Engineer: The target is a four helix bundle protein: MLNLSHKKLIAWQRAIEFLPVLYQLAEKLPNEERYNLVSQMKRAGLSVSNNLAEGSSRKSKLEKNRFFEIACSSLVEIDNCIEASLILKFLSKNDINNAETKLEEMFKLISGLIASNNK

The starting antibody Fv, with heavy (HC) and light (LC) chains each numbered sequentially, is: VH: QVQLVQSGAEVKKPGASVKVSCKASGYTFTKRLMHWVRQAPGQGLEWMGEIYPGDGRTNYNEKFKSRVTMTRDTSTSTVYMELSSLRSEDTAVYYCARALRLGTMDLWGQGTTVTVSS VL: DIQMTQSPSSLSASVGDRVTITCRASQGVYSLLAWYQQKPGKAPKLLIYSASSLQTGVPSRFSGSGSGTDFTFTISSLQPEDIATYYCQQYFTDTLTFGQGTKLEIK

Predicted structure:
Amino acid sequence: MLNLSHKKLIAWQRAIEFLPVLYQLAEKLPNEERYNLVSQMKRAGLSVSNNLAEGSSRKSKLEKNRFFEIACSSLVEIDNCIEASLILKFLSKNDINNAETKLEEMFKLISGLIASNNK
Amino acid sequence: QVQLVQSGAEVKKPGASVKVSCKASGYTFTKRLMHWVRQAPGQGLEWMGEIYPGDGRTNYNEKFKSRVTMTRDTSTSTVYMELSSLRSEDTAVYYCARALRLGTMDLWGQGTTVTVSS
Amino acid sequence: DIQMTQSPSSLSASVGDRVTITCRASQGVYSLLAWYQQKPGKAPKLLIYSASSLQTGVPSRFSGSGSGTDFTFTISSLQPEDIATYYCQQYFTDTLTFGQGTKLEIK
């Protein structure tokens, strides 16, 4: 594995640590969602860490934030999939407690990265 | 009664194709994924792929992707697995299995023995 | 593909014994692991999913534990009807893979 600078980002570390939580949550969705919510949640989860890594590798703060904003949008997409899953009664509040806490932390971390680059 | 009933045993020559059927009853056919798993004599279980009967989308094990086709007929609640270009190592019992969770299988057909010999 | 390796390949035990079978994944699969029982001439039967969750109708003498790469399946008190081959299976990746099986016999 390459020893790259993005691996020092707390936001990236949290995004990697979140993948098993997200995948285990998606496993609870009904079969009908295999090629819908399941695939959308997994794709969005990978997108968070991928875009944090990509942004970290860029030189300019403007380019960094383009990727960090995509990572942040991918978190919003995951949150929306979970909200949809609650409304459709595919998941209960007890199912999402761990994921919700981790999403909140990641949102704050990524938003902070974006804000620090805007100053 | 919830069950999966498969078509009968087949004997084929190398190079031929086989199409195994799996008829579901007792549950909503279009709402549950269906897997295909095979087992050669004296060997373990090998996952071949899955189909979602609701819209027909499939995911195949790369080992079989060039030779396997899975289809369904919603009017008869039946899934089909066709394996082409048969070889002697394709001799196995072929099972259909309904998903419980997205990757787990809680209801299995009785199995279909396919024998490939010259 | 994730390789699943079971140990032992076979074992014999007496009725009433505690039986333990292990399963090792070549990569982390978290808790997305299932255990199946297959009796001779029959289709497999799901016993455990999510590493430790017991399927409906499965006797409480069966249990599973572990996460990541190392998993354990236990029969707390072996019964005569437990003669079978046992398989672990990961479902973390889109390509599902089974262990090679552990054949269990009664002495």

Analyst: All structures and binding effects here are computed, not measured.

Engineer: Is R to N at HC position 57, with S to N at LC position 31, worth keeping?

Analyst: Yes, predicted binding improves, so both carry forward. Position 57 still rests against target Y35, and position 31 still grazes target Q24. Elsewhere, LC D94 gains a salt bridge to target K42, which may help, but neither substitution can be credited alone.

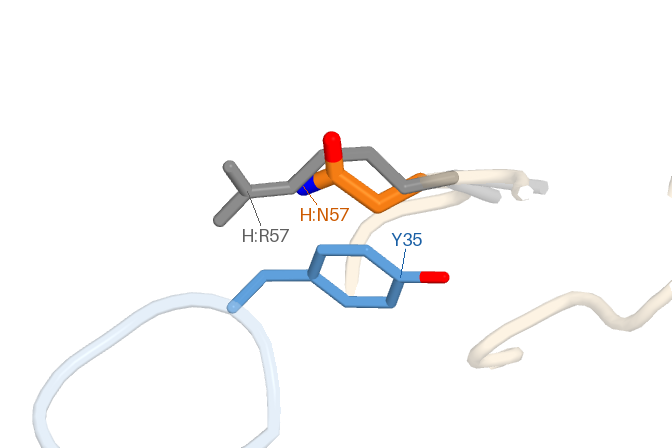
HC R to N at position 57 beside target Y35, with the old side chain gray, the new orange and the target blue. These views use one predicted model apiece and draw its polar contacts as dashes; the discussion ignores those that don't recur across predictions.

Engineer: Does N to S at HC position 59, in CDR-H2, outperform the running best?

Analyst: Yes, it is predicted to, and it stays. Serine keeps the backbone hydrogen bond to target Y35 and adds hydrogen bonds to target R34 and Y35, so a small hydroxyl seems to fit here. HC K31 also gains a salt bridge to target E32.

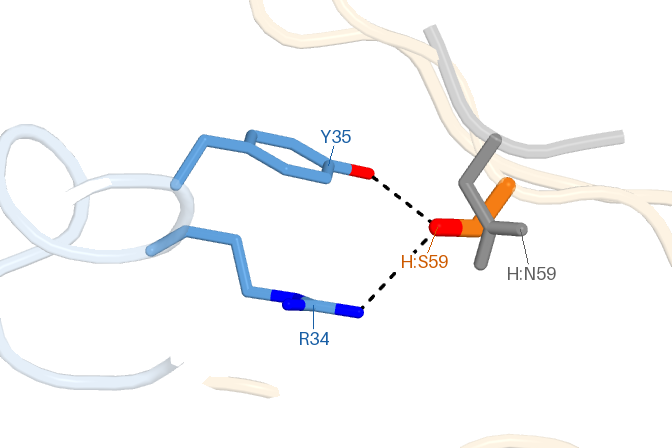
HC N to S at position 59, with target R34 and Y35.

Engineer: Are Y to G at HC position 52 and L to I at HC position 102 likely to strengthen binding?

Analyst: No, the prediction is about neutral, so the running best stands. Glycine gives up the tyrosine's packing against target E32 and Y35, while isoleucine keeps target N31 and R34 but loses E27 and V38. The contacts don't explain why this costs so little.

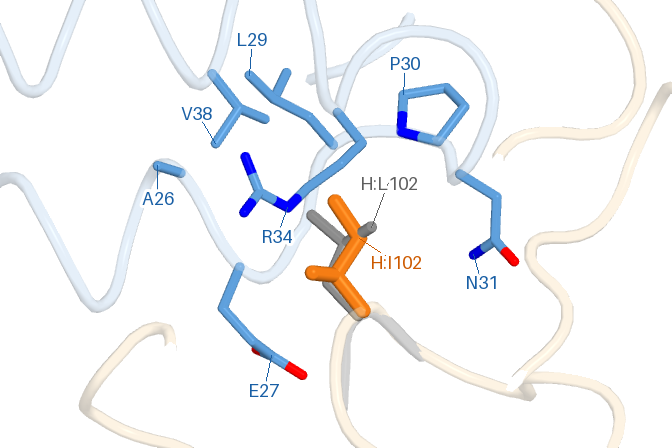
HC L to I at position 102, near target E27, N31, R34 and V38.

Engineer: Does L to W at HC position 102, with Y to V at LC position 30, make a weaker binder?

Analyst: Yes, weaker as modelled. Valine retains the contacts with target P20 and Q24. Tryptophan, in CDR-H3, keeps target R34 and V38 but loses E27 and N31. Its bulk may outweigh new LC hydrogen bonds to target Q24 and E27, though its effect isn't isolated.

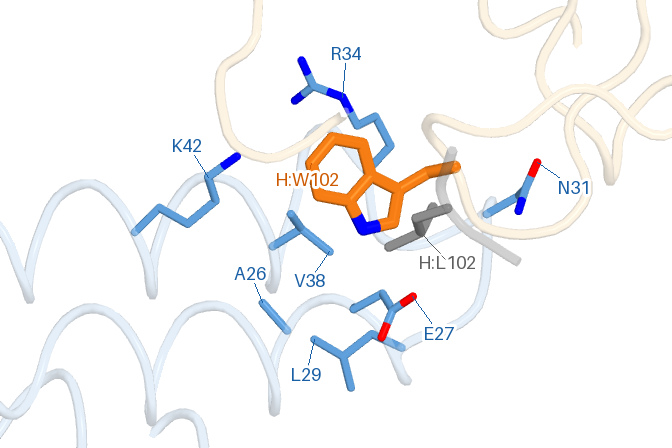
HC L to W at position 102, near target E27, N31, R34 and V38.

Engineer: Would N back to R at HC position 57, plus Y to A at LC position 30, be worth adopting?

Analyst: Yes, computed binding improves, making this the running best. Arginine lies against target Y35 as asparagine does, and adds a hydrogen bond to its backbone. Alanine, in CDR-L1, still meets target P20 and Q24. Removing the ring may let that loop settle closer: LC N31 gains a backbone hydrogen bond to target Q24, and LC L32 reaches target Y23. The HC K31 salt bridge is lost. Either substitution could drive the gain.

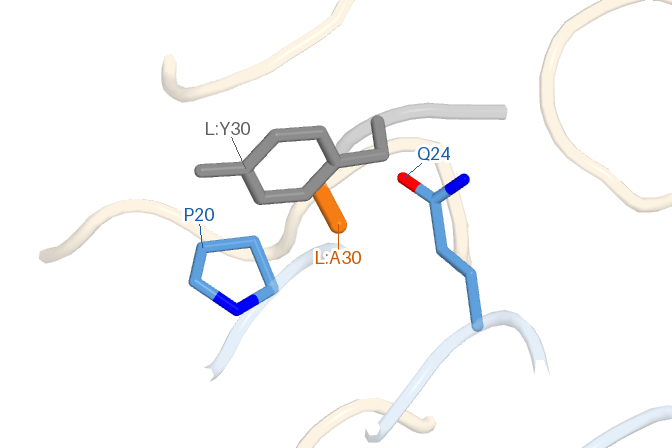
LC Y to A at position 30, with target P20 and Q24.

Engineer: Does a variant with L to F at HC position 33 and Y to W at HC position 52 beat the running best?

Analyst: No, it is predicted to do far worse. Phenylalanine, in CDR-H1, adds contact with target Y35, while tryptophan trades Y35 for target N31. HC E50, R57 and S59 each lose a hydrogen bond to Y35, suggesting that the larger rings disturb that network.

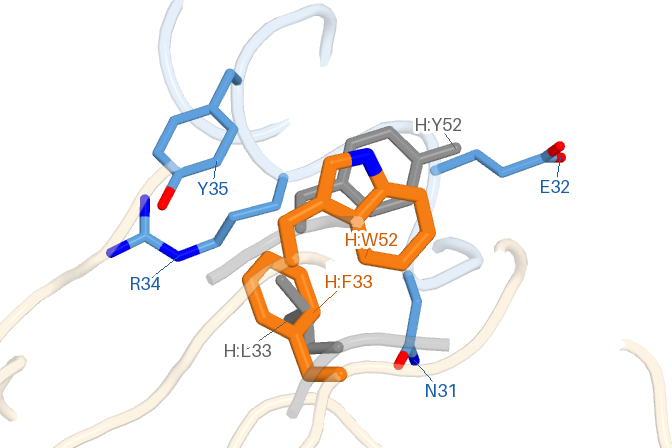
HC L to F at position 33 and Y to W at position 52, with target N31, E32, R34 and Y35.

Engineer: Is A to R at HC position 99, in CDR-H3, likely to strengthen binding?

Analyst: No, it is expected to weaken it greatly. Alanine only brushes target N31, whereas arginine puts a positive charge near target R34. HC L102 also loses its packing against both residues, plausibly through repulsion and crowding.

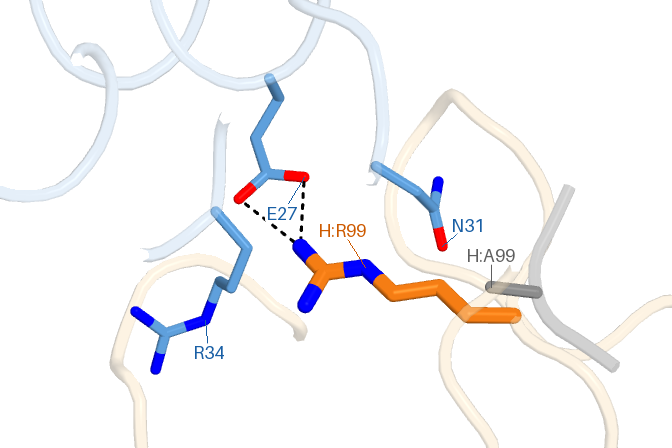
HC A to R at position 99, with target E27, N31 and R34.

Engineer: Would E to R at HC position 50, in CDR-H2, weaken the binder?

Analyst: Yes, severely, by prediction. Glutamate forms a salt bridge with target R34 and a hydrogen bond with target Y35. The variant has no reliable modelled placement, but reversing the charge presumably turns attraction to R34 into repulsion.

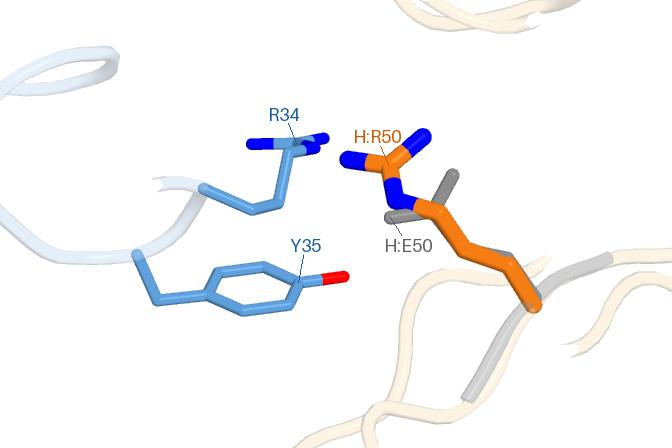
HC E to R at position 50, overlaid on the earlier pose beside target R34 and Y35.

Engineer: Is Y to N at HC position 52, with F to V at LC position 92, worth keeping?

Analyst: No, predicted binding falls sharply. The tyrosine covers target E32 and Y35, and the phenylalanine, in CDR-L3, meets target Y23. The new contacts are uncertain. Since an earlier variant tolerates glycine at 52, suspicion leans toward position 92.

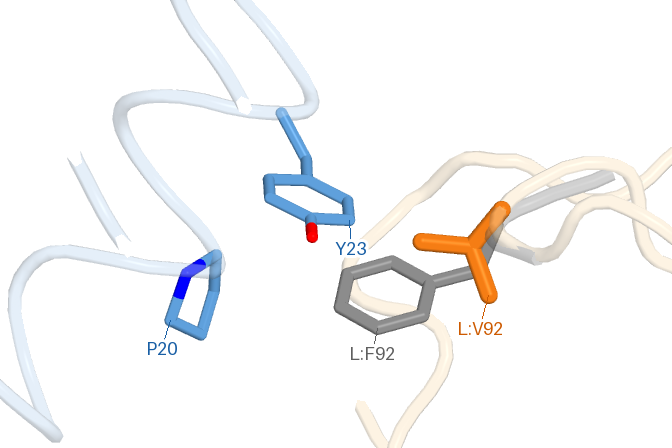
LC F to V at position 92, overlaid on the earlier pose beside target P20 and Y23.

Engineer: Do L to N at LC position 32 and D to Y at LC position 94 outperform the running best?

Analyst: No, they fall far behind in the prediction, with no trustworthy pose. Leucine sits against target Y23, Q24 and E27, and aspartate pairs with target R34. Losing nonpolar packing, the negative charge, or both could be responsible.

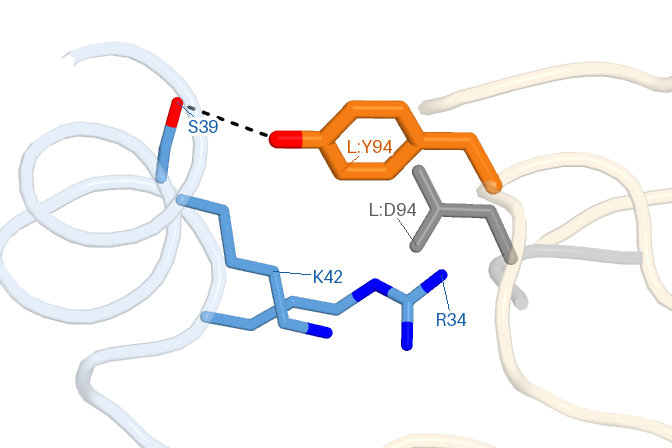
LC D to Y at position 94, with target R34, S39 and K42.

Engineer: Should Y to F at HC position 52, with F to N at LC position 92, strengthen binding?

Analyst: No, modelled binding is much weaker. Phenylalanine at 52 preserves packing against target E32 and Y35, but asparagine hardly reaches target Y23, and LC N31 loses its backbone hydrogen bond to target Q24. This again suggests, without isolating it, that the ring at 92 matters.

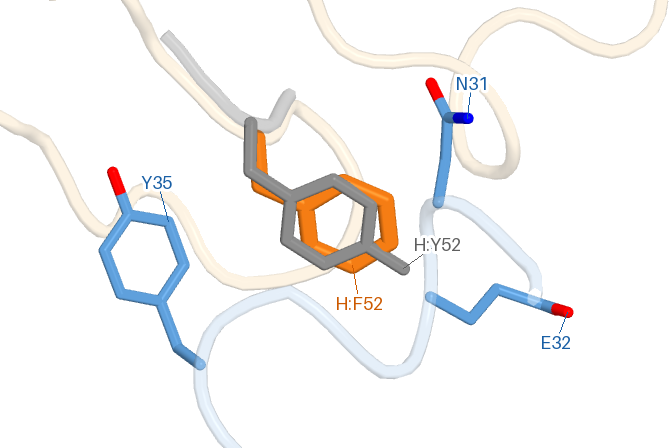
HC Y to F at position 52, with target N31, E32 and Y35.

Engineer: Do L to Y at HC position 33 and S to K at HC position 59 make a weaker binder?

Analyst: Yes, far weaker as computed, and its placement is unresolved. Leucine fits against target N31 and R34, and serine hydrogen-bonds to target Y35. Both replacements are bulkier, and lysine might also repel R34.

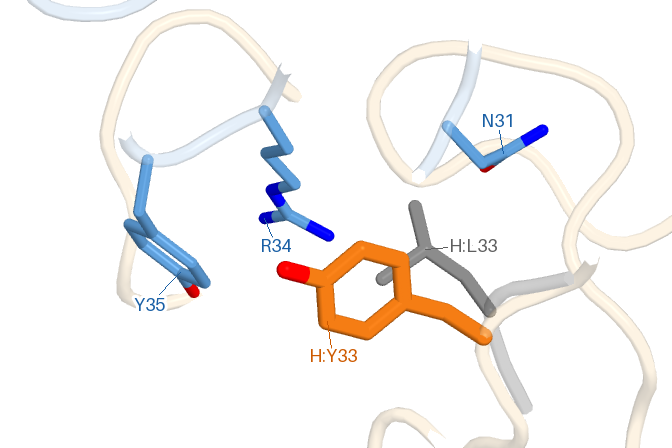
HC L to Y at position 33, with target N31, R34 and Y35.

Engineer: Would L to F at HC position 33, with Y to F at HC position 52, be worth adopting?

Analyst: No, expected binding drops steeply. Without a dependable pose, it is unclear what survives of the original packing against target N31, E32, R34 and Y35. Every variant with a ring at 33 fares badly, hinting at limited room, though each carries another substitution.

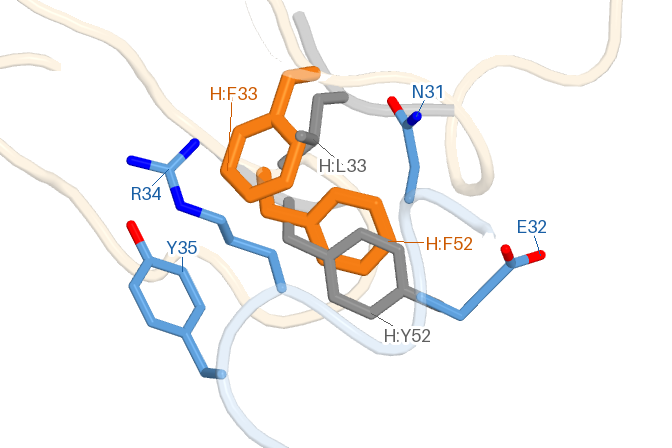
HC L to F at position 33 and Y to F at position 52, with target N31, E32, R34 and Y35.

Engineer: Does L to T at HC position 102, with L to E at LC position 32, beat the running best?

Analyst: No, it is predicted to bind far worse, and cannot be placed with confidence. Both leucines touch target E27. Threonine offers less nonpolar surface, and glutamate may repel E27.

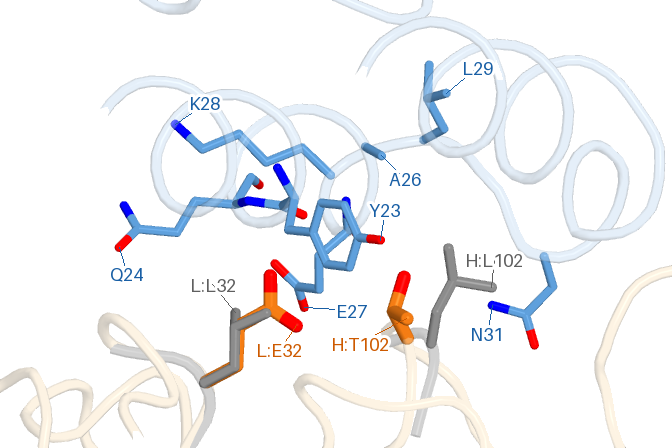
HC L to T at position 102 and LC L to E at position 32, overlaid on the earlier pose near target Y23, Q24, E27 and N31.

Engineer: Which design is best overall?

Analyst: The one carrying HC S59, LC A30 and LC N31, with HC R57 restored. Its predicted binding is far better than the start's, and its interface is confidently modelled: VH: QVQLVQSGAEVKKPGASVKVSCKASGYTFTKRLMHWVRQAPGQGLEWMGEIYPGDGRTSYNEKFKSRVTMTRDTSTSTVYMELSSLRSEDTAVYYCARALRLGTMDLWGQGTTVTVSS VL: DIQMTQSPSSLSASVGDRVTITCRASQGVANLLAWYQQKPGKAPKLLIYSASSLQTGVPSRFSGSGSGTDFTFTISSLQPEDIATYYCQQYFTDTLTFGQGTKLEIK

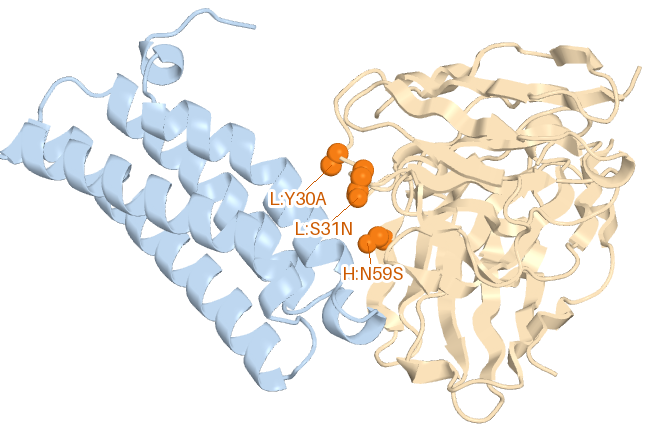
The final complex, with the target pale blue, the binder pale orange and side chains that differ from the start as orange spheres.

Engineer: What does this target want from a binder?

Analyst: The predictions favor acidic side chains at HC 50 and LC 94 around target R34, and hydrogen bonds to target Y35 from HC E50, R57 and a small serine at 59. HC R101 pairs with target E27. They also favor leucines at HC 33, HC 102 and LC 32, an aromatic ring at LC 92 against target Y23, and LC A30 and N31 beside target Q24, though these preferences come from paired substitutions.

They argue against positive charge at HC 50 or 99 and, less certainly, against rings at HC 33, tryptophan at HC 102, and polar replacements for the packing leucines or LC F92.